Substitutions in a minibinder against a DUF1569 protein

The target is a DUF1569 domain-containing protein from Flavobacteriales. Its site combines a helical surface rich in aromatic and aliphatic side chains with neighbouring loops that offer charges and exposed backbone. The binder has 87 residues and meets this site with its first and second helices. Every structure and outcome here is computed, and nothing rests on a binding measurement.

Target sequence: MSKFSLLSIEELIEKLNFINNDSVPKWGVMNPSQMLRHCSKFIDLYLGKITVPFWYKYFGVTIGKLFLRYISKTNPLNTPKNIRTEKSIKISDTSLNFEYEKDVLIQKLRKLNTLKGPIHHPIYGKMKSEQVIFLIIHHTTHHCNQFGLI

Starting binder: SDELKDELIYLLHQAFHRFMMFYDDVKDNGDGDDDDDGKKVKKLMKEFPKLVRKAVSALKNDDDDDDGDDVVKKLIKKVKKFIKKLQ

Co-folded model of the target and the binder:
Amino acid sequence: MSKFSLLSIEELIEKLNFINNDSVPKWGVMNPSQMLRHCSKFIDLYLGKITVPFWYKYFGVTIGKLFLRYISKTNPLNTPKNIRTEKSIKISDTSLNFEYEKDVLIQKLRKLNTLKGPIHHPIYGKMKSEQVIFLIIHHTTHHCNQFGLI
Amino acid sequence: SDELKDELIYLLHQAFHRFMMFYDDVKDNGDGDDDDDGKKVKKLMKEFPKLVRKAVSALKNDDDDDDGDDVVKKLIKKVKKFIKKLQ
């Protein structure tokens, strides 16, 4: 039941290439361009490129360790649809350029092939690069499912 | 049970992220700590550490019998109640 393996980075990119600007999500309110930018900003957050209030890490190290245990057992196709997101990666802009956002996300995903650790997550603290890559692929797969790509 | 502990972990994570989001919304939209939302943030900042400590304690307990499950179930209810305060 809980056993699964994630797509490779290239397999995930292959799935993303089928997204259309006209696609409607199975759940939630994001349009395709908003989903693409959301996933790009998730990568930025997880690579430590986004600054957050300092008290987040006070709780985040502990809660992040617990959550890693949970998420590592959870198939991204079965994750709860209403997982709340960090505000810095919530997207409300309605005028995004679809092709630009798609290209940016694909470029960021490809760069993960060369990611080396350790990574300093602004909320969860120090992580191995393998853990960060796993979470990024897990999250992006969840949103691909949201748009019927997986 | 492992299913109950996983639910507690999921809900605690959700509570944390919703609290971070509520905090950011109050700071972006408020003019300081004096409005009702700012006072609510201060109250919840006192409550949340207590929830985290209790949850961590319950998750470290290897007691998988009915007493252990009852503790986890009660914490799940408390975390759900905390989440509702953020809506």

1. M21N+P49A. The binder's Met21, in helix 1, rests against target Lys90, and its Pro49, in helix 2, against target Phe59. The modelled interface improves, and both substitutions carry forward. Asn21 hydrogen-bonds to the backbone of target Thr85 and Lys87, while Ala49 keeps the Phe59 contact. A short amide plausibly suits exposed loop backbone, and alanine fits a helix better than proline, but their contributions cannot be separated.

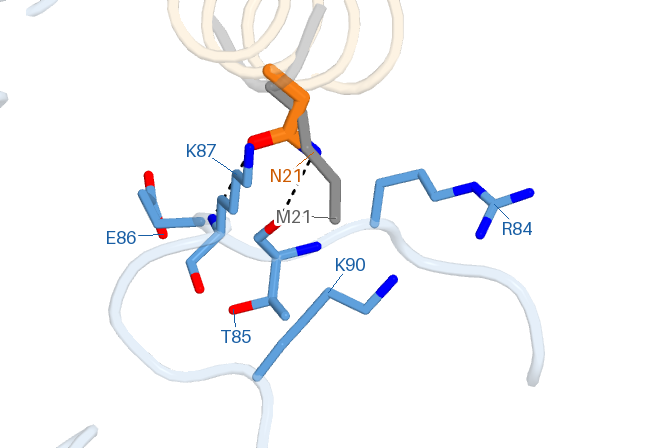
M21N near target Thr85, Lys87 and Lys90, with the old side chain gray, the new one orange and target residues blue. Here and below, any dashes link polar atoms that lie close in one sampled model; the discussion ignores those that don't recur across predictions.

2. F16Y. Binder Phe16, in helix 1, nestles among target Tyr56, Phe59, Gly60, Ile63 and Ile123. The modelled interface deteriorates sharply. Tyr16 keeps most of that packing and hydrogen-bonds to the Tyr56 backbone, but binder Met20 loses its own bond to that backbone and binder Phe19 leaves target Trp55. This largely nonpolar pocket probably accommodates a hydroxyl only by unsettling its neighbours.

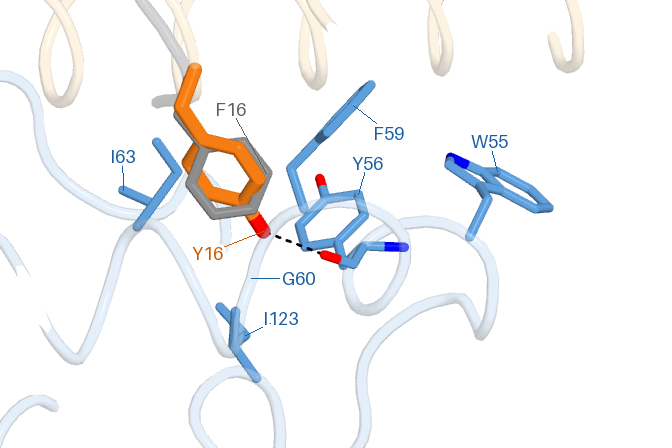
F16Y among target Tyr56, Phe59, Gly60, Ile63 and Ile123.

3. D24L. Binder Asp24, in helix 1, hydrogen-bonds to target Tyr56. The result is a large deterioration. Leu24 only grazes target Pro53, Tyr56 and Glu86, and the salt bridge from binder Asp28 to target Lys87 disappears. Leucine seems to give up polar interactions without finding a surface to bury itself against.

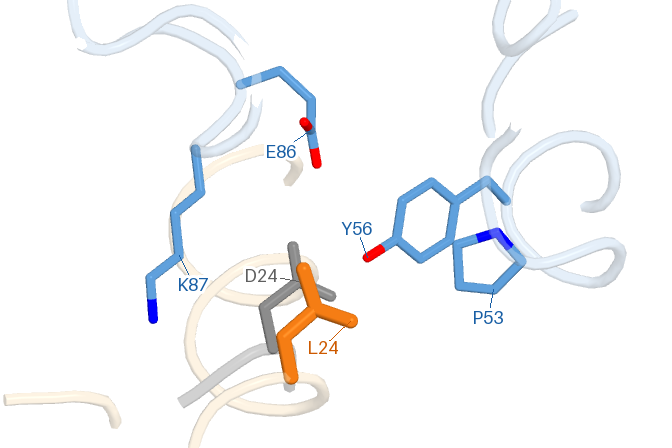
D24L with target Pro53, Tyr56, Glu86 and Lys87.

4. D6T+F16N. Binder Asp6, early in helix 1, lies against target Tyr70 and forms a salt bridge with Lys73, while binder Phe16 occupies its pocket. The modelled interface deteriorates. Thr6 merely brushes target Thr74, and Asn16 packs only with target Ile63. The lost charge pair and the underfilled pocket could each be responsible.

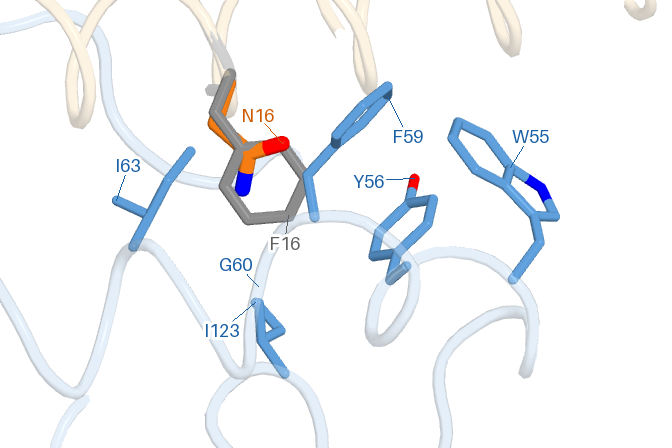
F16N with target Tyr56, Phe59, Ile63 and Ile123.

5. H17D+M20K. In helix 1, binder His17 touches target Arg84 and hydrogen-bonds to Glu86 and Tyr124. Binder Met20 contacts target Tyr56 and Ile123. The modelled interface is essentially unchanged, and neither substitution is kept. Asp17 pairs with Arg84 but also sits near the like-charged Glu86, which forms a salt bridge with Lys20. The new charge pairs may simply offset the lost hydrogen bonds and Ile123 packing.

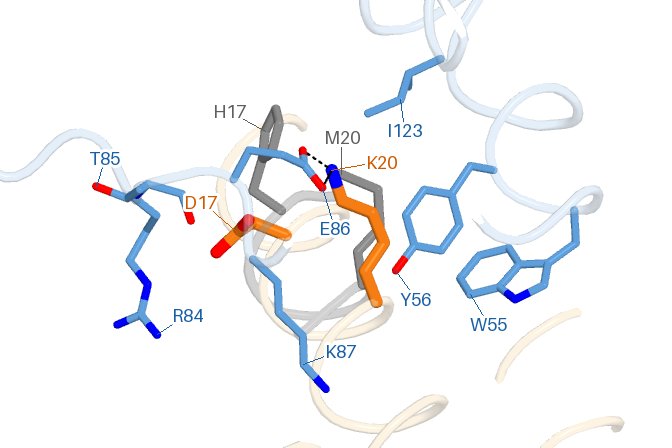
H17D+M20K beside target Tyr56, Arg84, Glu86 and Ile123.

6. D2E+H17F. Binder Asp2 has no lasting target contact, while binder His17 bonds to target Glu86 and Tyr124. The interface holds about level, so the best design so far stays. Glu2 forms salt bridges with target Arg69 and Lys73, and Phe17 lies against target Arg84, Thr85, Glu86, Ile123 and Tyr124. These gains may be balanced by the loss of histidine's hydrogen bonds and of backbone bonds involving binder Met20 and Asn21.

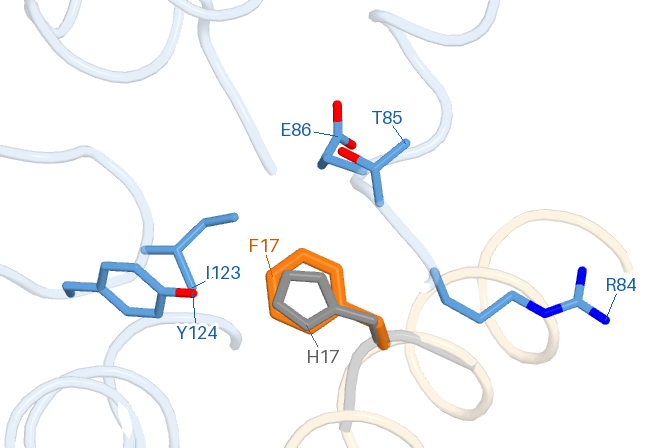
H17F with target Arg84, Thr85, Glu86, Ile123 and Tyr124.

7. K5L+I9Q. In helix 1, binder Lys5 makes no persistent target contact, and binder Ile9 sits against target Leu66 and Tyr70. Deterioration follows. Leu5 also stays clear of the target, and Gln9 retains only Tyr70. A poorer fit to the nonpolar Leu66 is a likely cause, though an effect of Leu5 cannot be excluded.

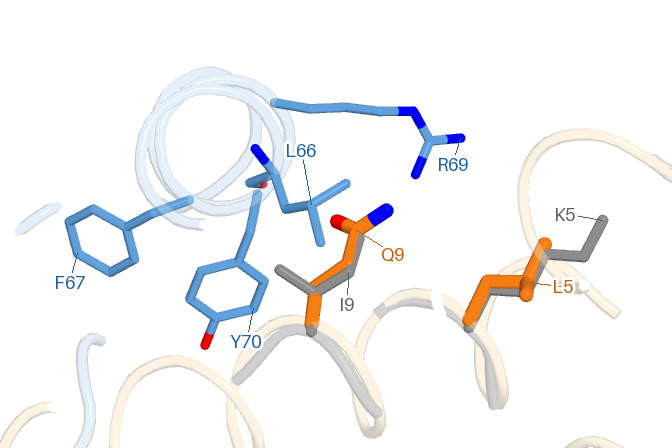
I9Q+K5L near target Leu66, Phe67 and Tyr70.

8. I9L. The substitution replaces binder Ile9, which touches target Leu66 and Tyr70, with its isomer. The modelled interface deteriorates greatly. Leu9 keeps both contacts and adds target Phe67, but binder Tyr10 comes away from Tyr70. Side-chain shape appears to matter beyond hydrophobicity, although the contacts hardly explain so large a loss.

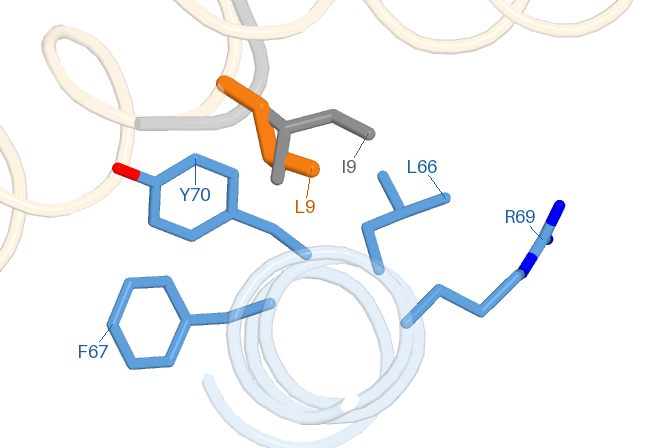
I9L beside target Leu66, Phe67 and Tyr70.

9. A49L. Binder Ala49 contacts target Phe59 from helix 2. Here the modelled interface deteriorates. Leu49 finds no partner beyond Phe59, and binder Asn21 loses its bond to the backbone of target Lys87. The extra bulk may shift the binder slightly.

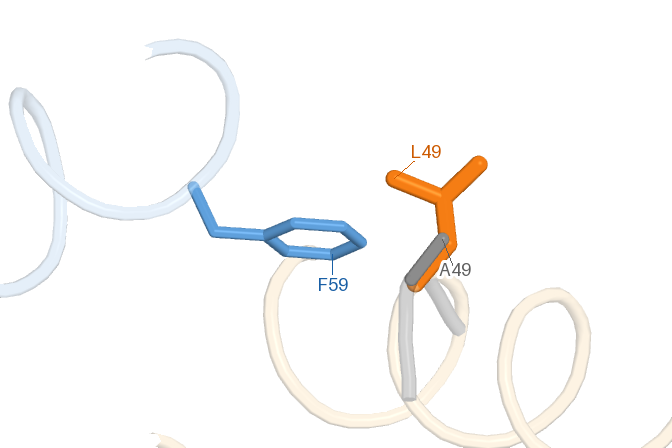
A49L next to target Phe59.

10. Y23F+D24E. Binder Tyr23, in helix 1, covers target Pro53 and Trp55, and binder Asp24 bonds to target Tyr56. A steep deterioration results. Phe23 keeps only Trp55, while Glu24 lies against Pro53 and Trp55 without the hydrogen bond. Binder Phe19 also leaves Trp55, and binder Met20 leaves target Ile123. Either conservative substitution might be disturbing the fit in this corner.

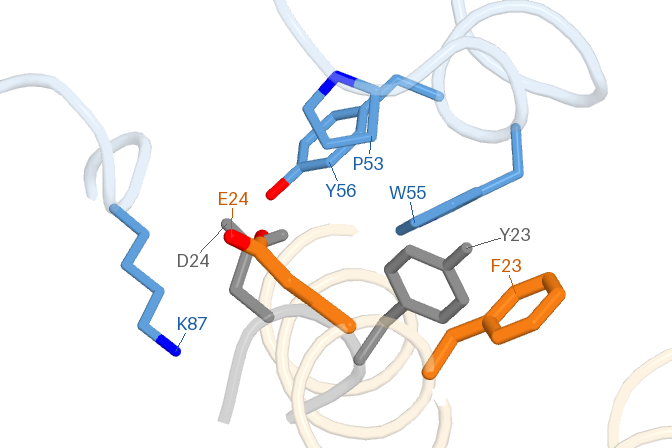
Y23F+D24E around target Pro53, Trp55 and Tyr56.

11. H17T. Binder His17 leans on target Arg84 and Glu86 and hydrogen-bonds to Glu86 and Tyr124. The modelled interface improves, and Thr17 joins Asn21 and Ala49 in the best design so far. Threonine packs with target Arg84, Thr85 and Glu86, and binder Asn21 gains contact with Glu86. Histidine's hydrogen bonds vanish, as does the one from binder Asp24 to target Tyr56. A compact side chain may let the loop settle against helix 1, and those bonds appear dispensable, consistent with trials 5 and 6.

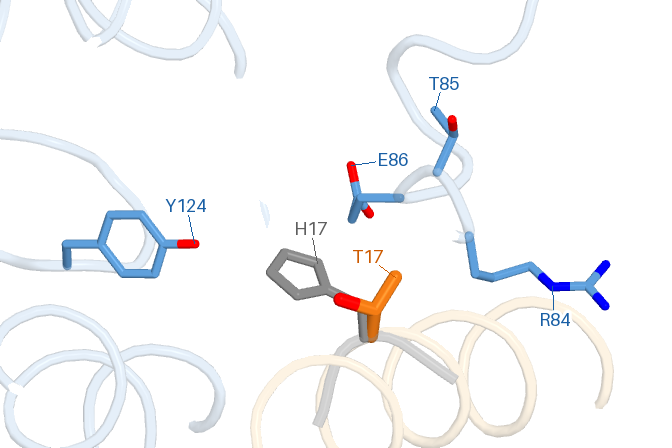
H17T with target Arg84, Thr85, Glu86 and Tyr124.

12. Q14V+V52L. Binder Gln14, in helix 1, touches target Ile83 and bonds to the Arg84 backbone. Binder Val52, in helix 2, skims target Phe59, Thr62 and Ile63. The modelled interface deteriorates severely. Leu52 packs with those residues and target Tyr58, but Val14 has no stable contact, and binder Thr17 and Arg18 lose contacts with the target's loop. Releasing that loop may outweigh the added packing, or Leu52 may itself displace the binder.

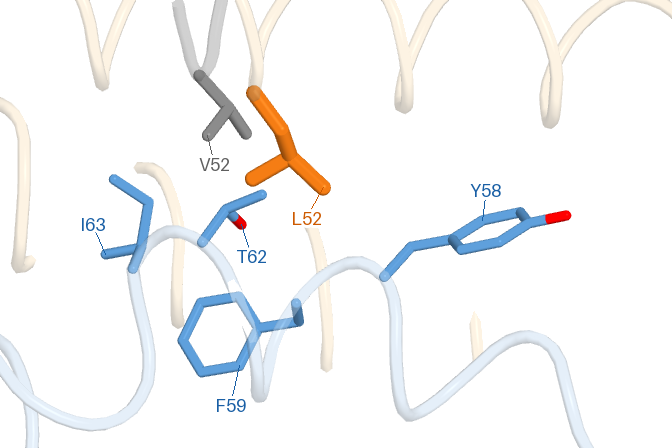
V52L among target Tyr58, Phe59, Thr62 and Ile63.

13. D6Y. Binder Asp6 touches target Tyr70 and pairs with Lys73. With tyrosine, the modelled interface deteriorates. The ring lies against both residues, but the salt bridge is gone, along with binder Gln14's bond to the target Arg84 backbone. Packing seems a poor replacement for a negative charge beside this lysine.

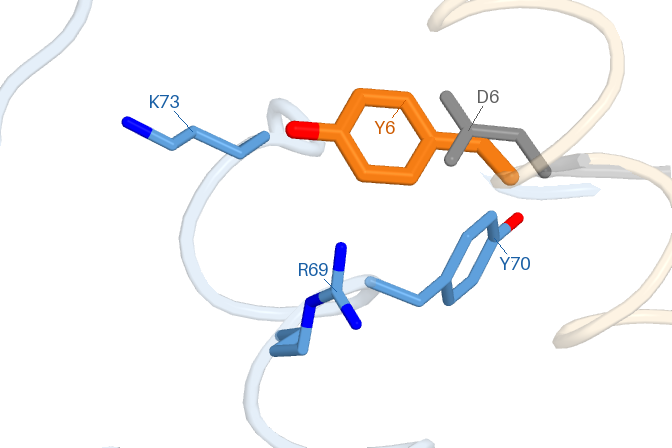
D6Y beside target Tyr70 and Lys73.

14. F16Y+M45K. Binder Phe16 fills the pocket by target Phe59 and Ile63, and binder Met45, in helix 2, rests on target Trp55. The deterioration is large. Tyr16 again bonds to the target Tyr56 backbone, and Lys45 contacts target Tyr58 and Phe59 instead of Trp55, which also loses binder Phe19. Given trial 2, the tyrosine could account for the result alone.

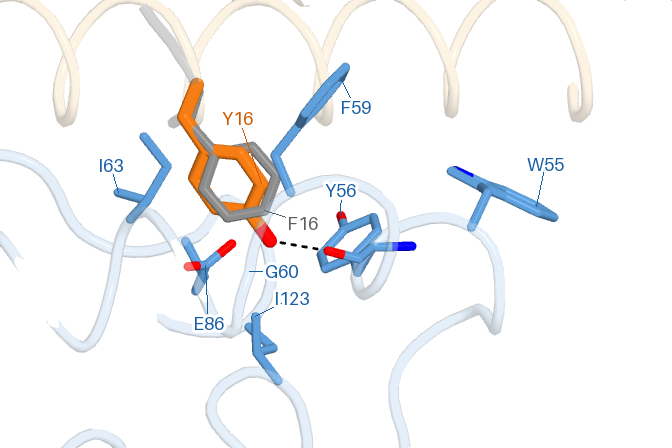
F16Y with target Trp55, Tyr56, Phe59 and Ile63.

15. F16R+N21D. Binder Phe16 occupies the nonpolar pocket, and binder Asn21 bonds to the backbone of target Thr85 and Lys87. The modelled interface deteriorates heavily. Arg16 bonds to the target Tyr56 backbone and pairs with Glu86 but loses Ile123. Asp21 trades its backbone bonds for a salt bridge to target Arg84, and binder His13 parts from target Ile63 and Tyr124. The new ion pairs probably cannot repay a charge in the pocket, the lost backbone bonds, or both.

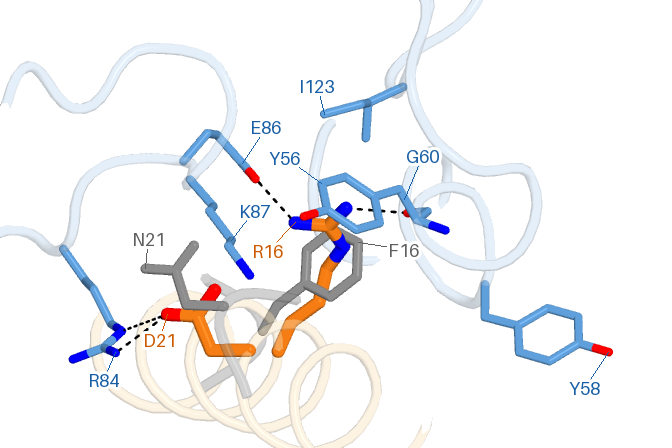
F16R+N21D near target Tyr56, Arg84, Glu86 and Lys87.

16. F16Y. Binder Phe16, still enclosed by target Tyr56, Phe59, Gly60, Ile63 and Ile123, is now substituted alone in the Thr17 design. Once more the deterioration is sharp. As in trial 2, Tyr16 takes the Tyr56 backbone bond while binder Met20 loses it, and binder Phe19 leaves target Trp55. The repetition suggests that the hydroxyl itself is at fault.

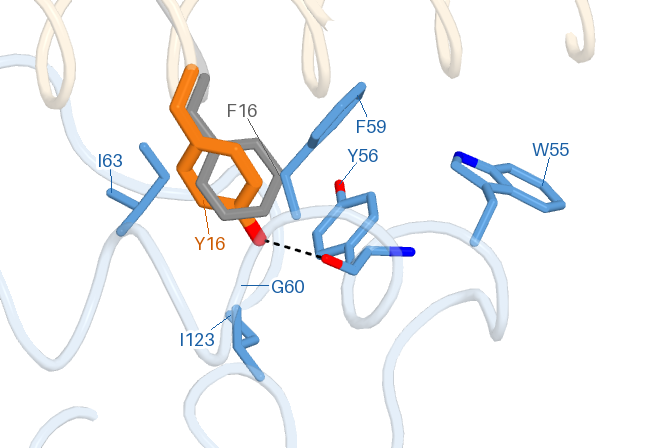
F16Y surrounded by target Trp55, Tyr56, Phe59, Gly60, Ile63 and Ile123.

17. D6L+H13R. Binder Asp6 pairs with target Lys73. Binder His13, in helix 1, touches target Ile63 and Phe67 and hydrogen-bonds to Tyr124. The modelled interface deteriorates greatly. Leu6 contacts only target Tyr70, and binder Asp2 takes over the Lys73 salt bridge. Arg13 keeps Phe67 and Tyr124 but loses Ile63, while binder Tyr10 and Gln14 lose their links to target Tyr70 and Arg84, respectively. Arginine may fit poorly by these nonpolar residues, but its effect is not isolated.

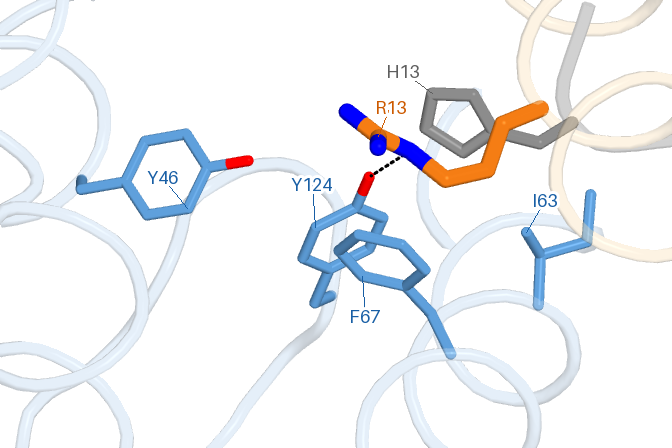
H13R with target Ile63, Phe67 and Tyr124.

The best design overall comes from trial 11 and carries H17T+M21N+P49A. Its modelled interface is much improved over the start and is predicted with confidence.

Final binder: SDELKDELIYLLHQAFTRFMNFYDDVKDNGDGDDDDDGKKVKKLMKEFAKLVRKAVSALKNDDDDDDGDDVVKKLIKKVKKFIKKLQ

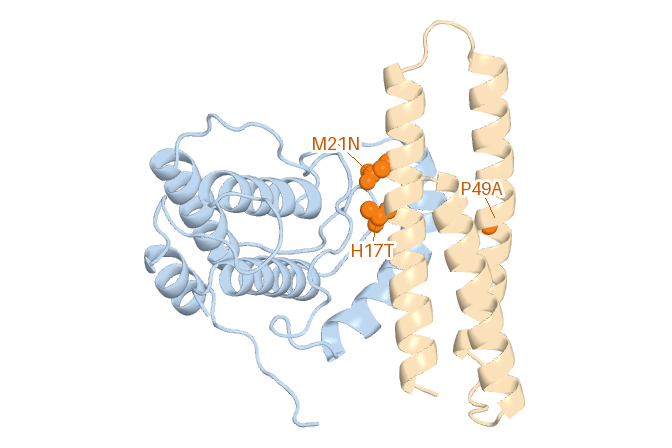
The final complex, with the target pale blue, the binder pale orange and side chains that differ from the start as orange spheres.

Against the target's helical surface, the predictions favor closely fitted nonpolar side chains. The clearest preference is for binder Phe16 in the pocket of target Tyr56, Phe59, Gly60, Ile63 and Ile123, followed by binder Ile9 against target Leu66 and Tyr70. Binder position 49 does better with alanine than leucine. The binder's Phe19, Tyr23 and Met45 cover target Trp55, and its His13 bridges target Ile63, Phe67 and Tyr124, though none is tested alone.

Along the target loop from Ile83 to Lys87, they favor compact, neutral polar residues: binder Thr17, with Gln14 and Asn21 bonding to the backbone, the latter two judged only from paired substitutions. Aspartate is preferred at the edges, at binder position 6 for target Lys73 and at position 24 near target Lys87. The predictions argue against polar or charged groups at position 16, hydrophobic replacements for those aspartates, and assuming that a similar side chain or an extra contact will preserve the fit.